Q: The target is a HIT domain-containing protein, with this sequence: MKTIFSKIINKEIKADIVYEDDDIIAFKDIYPAAPIHILFVPKKEIQNLAYATEDDLILLGKIQLAIAKVARDLGIDKEGYRVVSNIGDFGGQTVQQMHYHLLGGKKLGTKMD

The starting minibinder is: SEFARRQGEANKEMIRSLYRYDYVSYRSKPYKDSRFGPRLEQLKKEAEGLADRVIALQAQNTPEALGKAEAAIAELKRVVDEAQGVLEEAQSQ

The predicted pose of the binder on its target:
Amino acid sequence: MKTIFSKIINKEIKADIVYEDDDIIAFKDIYPAAPIHILFVPKKEIQNLAYATEDDLILLGKIQLAIAKVARDLGIDKEGYRVVSNIGDFGGQTVQQMHYHLLGGKKLGTKMD
Amino acid sequence: SEFARRQGEANKEMIRSLYRYDYVSYRSKPYKDSRFGPRLEQLKKEAEGLADRVIALQAQNTPEALGKAEAAIAELKRVVDEAQGVLEEAQSQ
């Protein structure tokens, strides 16, 4: 499956990359919902969390740690941030490739909808 | 520079259109065997060709290629708009 995230991973399209290693790429959302809005995408093609298996245990952990590292580097770790992954149509997933949102840089509301 | 600014804006517009394309393409899958299927498939192929063209033009990094890329992005937006319209019509049946 070739999505816009696949094109960014393959360097066909330029993005504002803030973190990258062999397994994960993270870049700024072009329509941020908060002053800090970064997408974390595993380079392994997985549709969403519902398609992850036990083989992905280490990768899923790496994603969470990369999010925490970037939040610390950006200085939002003490004030707090939100991590979201949308699964399926009802979950609001619009790109059919696994990704996590890091949102911060302002006080976020407690409403989850 | 003005050239760099235009390149950045063109890149953003391409990304916006590709987000929309990915969504429409995914949501169109259930209608592949409907009377709307052939038109949706044609528009998808056209959008994919335009995206490839924009990527190639952006890589040239010249004012002439940028102008052509901007035109191709506008056409990509129109194709995605049309595909969304066809999808909405299919959904209303």

A: Every structure and outcome here is a model's prediction, and none has been checked by experiment.

Q: Does L18V make this binder a better binder?

A: No, it is predicted to be a worse one, so the starting design remains the parent. Position 18, in the binder's first helix, rests against target I4 as either leucine or valine. Valine is shorter and less suited to a helix, either of which might explain the loss.

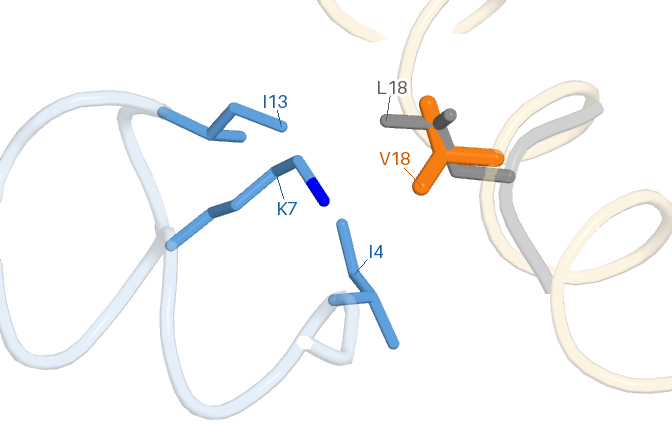
L18V near target I4, K7 and I13, with the old side chain gray, the new one orange and target residues blue. Dashes in these pictures mark polar contacts in a single prediction; the text follows the consensus of the predictions, so the two can differ.

Q: What does N11D/M14W do to the strength of the complex?

A: It weakens the modelled complex greatly and is dropped. In the first helix, binder N11 hydrogen-bonds to the backbone of target K14, whereas aspartate only grazes target K14 and I30. Aspartate lacks asparagine's amide donor, which may matter here. The bulky W14 still meets target I13, as methionine does. Neither edit can be blamed separately.

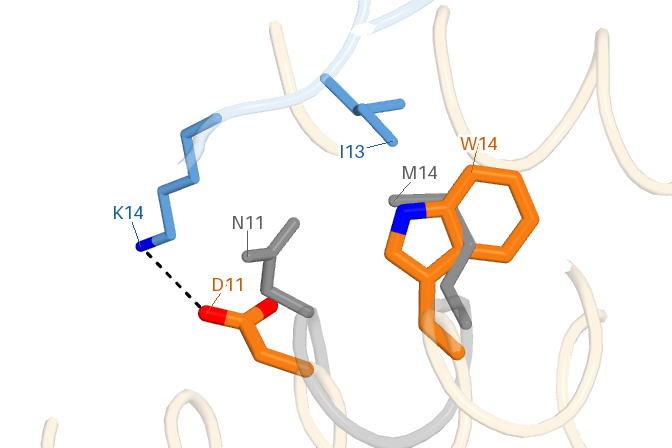
N11D/M14W beside target I13 and K14.

Q: Tell me whether the K12R/I55V variant gains or loses affinity for the target.

A: It loses predicted affinity, and the parent stands. In the first helix, arginine at 12 settles against target I30, which lysine only brushes. In the second, binder I55 lies across target K7, E12 and I13, but the smaller valine keeps only E12. That lost coverage may outweigh the new contact, though the edits are not separated.

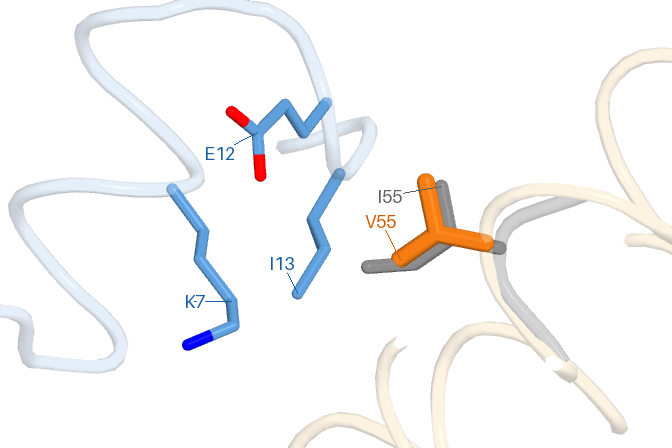
I55V with target K7, E12 and I13.

Q: True or false: relative to the parent, I73V/K77R would favor binding to the target.

A: False; it is expected to disfavor binding, so it is not kept. Both edits are conservative and lie in the binder's third helix, with no lasting target contact before or after. The contacts do not explain this result.

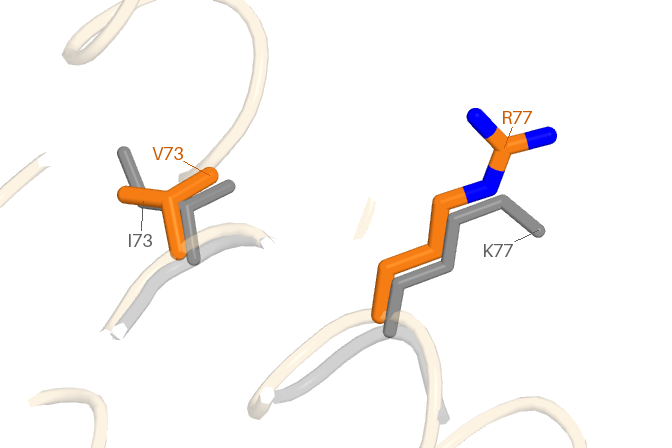
I73V/K77R, with no target residue close enough to draw.

Q: Does M14T/Y26S improve the binder?

A: No, the prediction is far worse, and the pair is discarded. Threonine at 14 hardly reaches target I13. Farther along the first helix, serine at 26 still touches target Q96 but lacks tyrosine's broad ring. Binder L18 picks up target K7 and I13, without rescuing the design. Shrinking either side chain could be responsible.

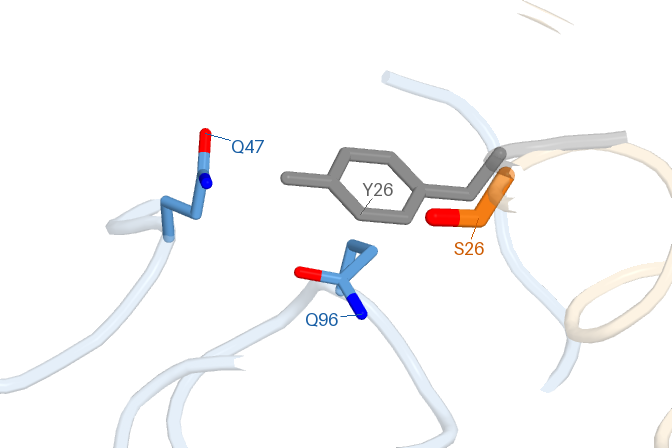
Y26S near target Q47 and Q96.

Q: What does N11Q do to the strength of the complex?

A: It weakens it in the model, so asparagine stays. Glutamine keeps the hydrogen bond to the backbone of target K14, while a distant salt bridge between binder R27 and target D89 disappears. The longer side chain may shift how the helix sits, but the lost bridge need not be the cause.

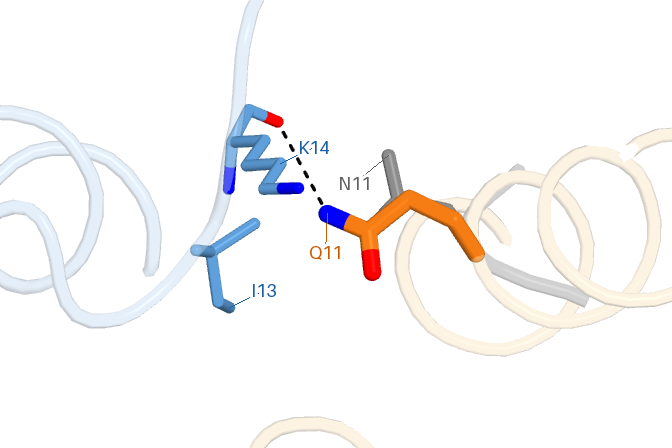
N11Q beside target I13 and K14.

Q: Does the R27H variant gain or lose affinity for the target?

A: It gains predicted affinity and becomes the parent. Binder R27, in the first helix, forms the salt bridge with target D89, while the shorter, mostly neutral histidine makes only glancing contact. The contacts do not account for the gain, but the bridge is evidently dispensable. Exposed charge pairs often contribute little, because water competes for both partners.

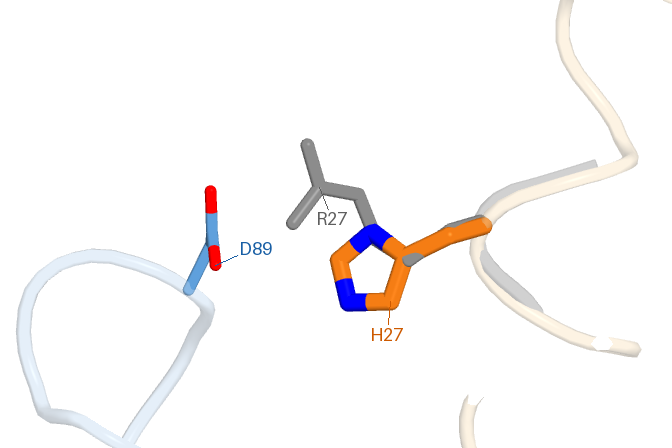
R27H and target D89.

Q: True or false: relative to this parent, R16Q/Y26K would favor binding.

A: False; it is predicted to disfavor binding strongly, and it is rejected. In the parent's first helix, R16 lies against target Y31 and Y26 against target Q96. The edits remove a positive charge at one site and replace a ring with a flexible, charged chain at the other. The model cannot place the variant reliably, so its contacts are unknown, and this step cannot divide the blame.

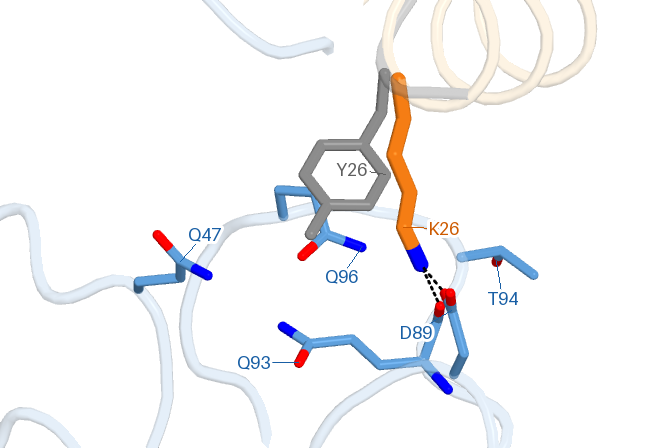
Y26K among target Q47, D89, Q93, T94 and Q96.

Q: Does I55A make this a better binder?

A: No, a much worse one by prediction, so isoleucine stays. Alanine gives up target K7 and I13 and only skims E12. Binder L18 gains target I13, but binder Y23 loses target T94. Together with the valine variant, this suggests that position 55 needs enough hydrocarbon to cover target I13 and the nonpolar stems of K7 and E12.

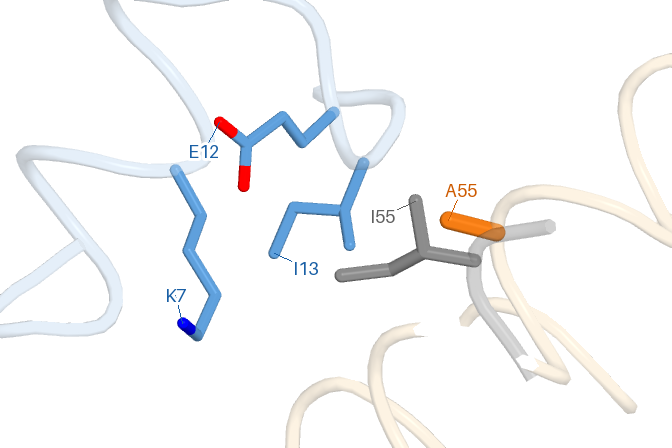
I55A facing target K7, E12 and I13.

Q: What does M14G do to the strength of the complex?

A: It weakens the computed complex sharply and is not carried forward. Methionine lies against target I13, whereas glycine has no side chain and holds no contact. Glycine also tends to destabilize helices, so the cost may come from both lost hydrophobic packing and a looser first helix.

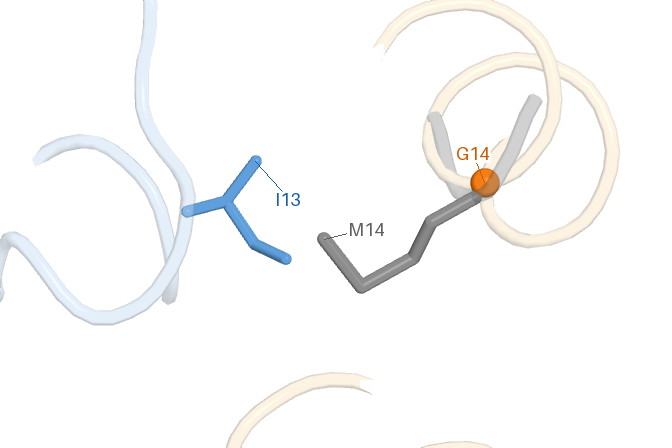
M14G opposite target I13.

Q: Tell me whether D22M gains or loses affinity.

A: It loses a great deal of predicted affinity, leaving the parent unchanged. Binder D22, in the first helix, touches target T3 and hydrogen-bonds to the backbone of target I4, where a target helix begins. Aspartate suits the exposed backbone NH groups at such a site, and methionine cannot offer an equivalent bond. That is a plausible cause, although the variant's placement is too uncertain to show new contacts.

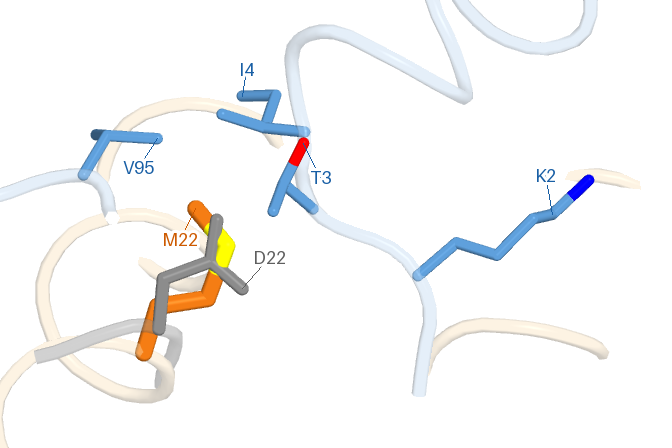
D22M near target K2, T3, I4 and V95.

Q: True or false: M14V/D22T would favor binding over the parent.

A: False; the model has it strongly disfavoring binding, and it is set aside. No dependable bound arrangement emerges. Valine has less reach than methionine toward target I13, and threonine, though polar, lacks aspartate's charge and reach toward the target I4 backbone. Either edit could be costly.

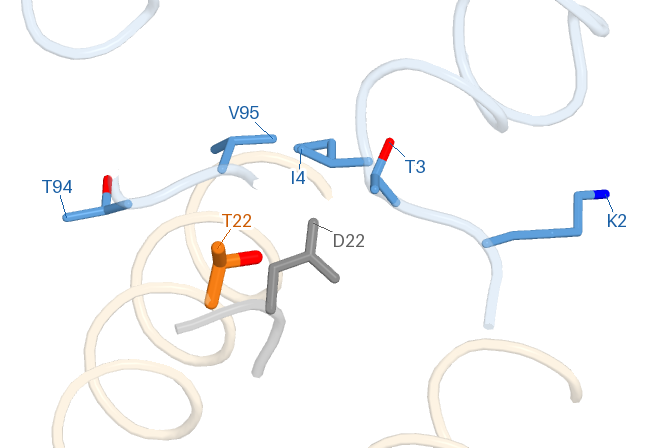
D22T near target K2, T3, I4, T94 and V95.

Q: Does Y26K by itself make a better binder?

A: No, it is predicted to be far worse, so tyrosine stays. The parent's ring rests against target Q96, while the lysine variant has no trustworthy position on the target. The flat aromatic surface probably matters, which also fits the serine variant. Y26K alone suffices for a loss like that of R16Q/Y26K, leaving the effect of R16Q unknown.

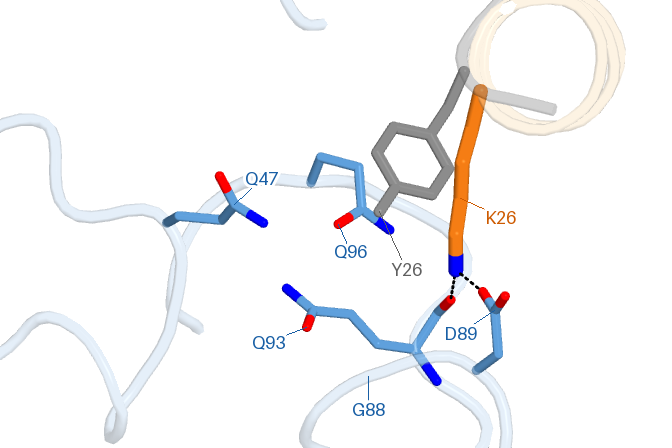
Y26K with target Q47, D89, Q93 and Q96.

Q: What does Y19W/I55M do to the strength of the complex?

A: It weakens the predicted complex and is not adopted. Binder Y19, midway along the first helix, nestles among the hydrophobic target residues I4, F5, I30 and V95. Tryptophan keeps F5 and V95, adds target L39 and hydrogen-bonds to target T94, but gives up I4 and I30. Methionine at 55 holds target K7 and I13 but loses E12. The new contacts apparently do not compensate, though each edit's share is unclear.

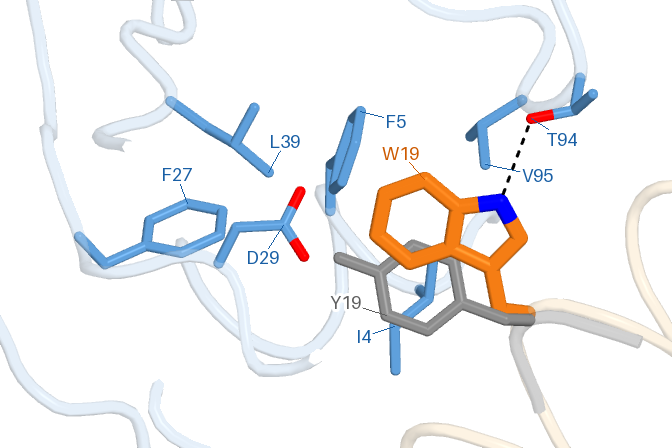
Y19W among target I4, F5, L39, T94 and V95.

Q: Does N11D/Y19F gain or lose affinity for the target?

A: It loses heavily in predicted affinity, so the parent is retained. The model cannot settle on how it binds. Aspartate removes the amide that bonds to the backbone of target K14, and phenylalanine keeps the ring in the hydrophobic patch but removes its hydroxyl. N11D now appears in two large losses, which casts suspicion on it, but neither isolates it.

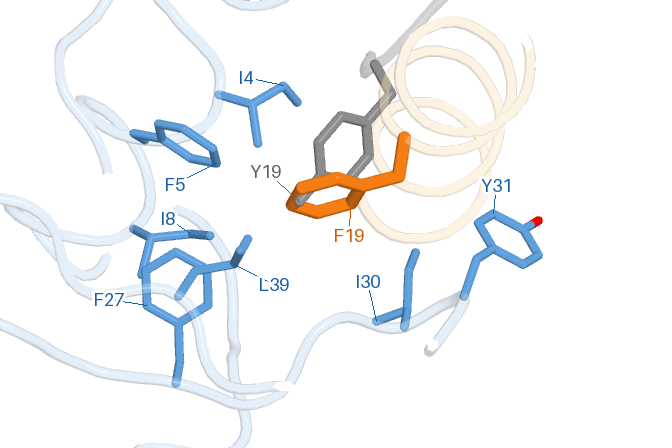
Y19F among target I4, F5, I30 and Y31.

Q: True or false: relative to the parent, S17L/A83H would favor binding.

A: True, according to the prediction, and both edits are kept. Neither position 17, in the first helix, nor 83, in the third, makes sustained target contact before or after. Binder L18, however, adds target K7 and I13. Leucine favors helices more than serine and might steady this stretch, but neither edit can be credited alone. L18 gains the same contacts in the losing M14T/Y26S variant, so they are an incomplete explanation.

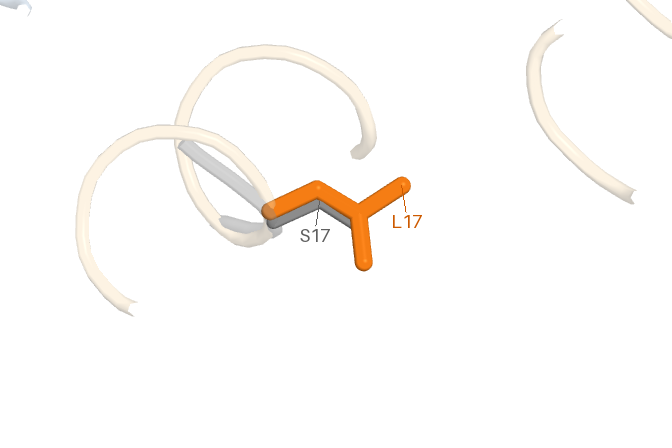
S17L, with no target residue near enough to draw.

Q: Which design is best overall?

A: The one carrying S17L/R27H/A83H. It is predicted to bind far better than the start, with a confidently modelled interface. Its sequence is: SEFARRQGEANKEMIRLLYRYDYVSYHSKPYKDSRFGPRLEQLKKEAEGLADRVIALQAQNTPEALGKAEAAIAELKRVVDEHQGVLEEAQSQ

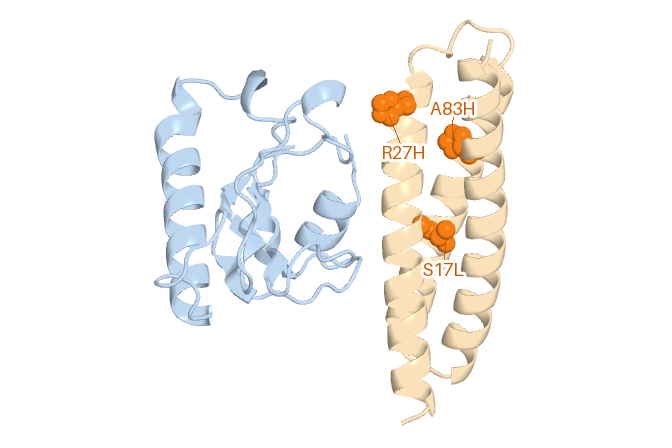
The whole final complex, with the target pale blue, the binder pale orange and side chains that differ from the start as orange spheres.

Q: What does this target want from a binder?

A: The predictions favor a helix that lays hydrophobic side chains over target I4, F5, I13, I30 and V95, with polar anchors on either side. Binder M14, I15, L18 and Y19 supply that surface, and I55 extends it from the second helix across target K7, E12 and I13. Single edits support keeping the reach of methionine at 14, leucine at 18 and isoleucine at 55. Tyrosine at 19 is supported only by paired edits.

The favored anchors are a short amide at 11, bonding to the backbone of target K14, and aspartate at 22, bonding to that of target I4. Position 26 appears to need a ring against target Q96. Binder K12, R16 and Y23 meet target I30, Y31 and T94 respectively, but neither they nor I15 are varied alone.

The predictions argue against shrinking the hydrophobic side chains, lengthening the amide at 11, replacing the aspartate at 22 or putting lysine at 26. They prefer histidine at 27 to a salt bridge with target D89. Positions off the interface also deserve care, since edits there move predicted binding in both directions.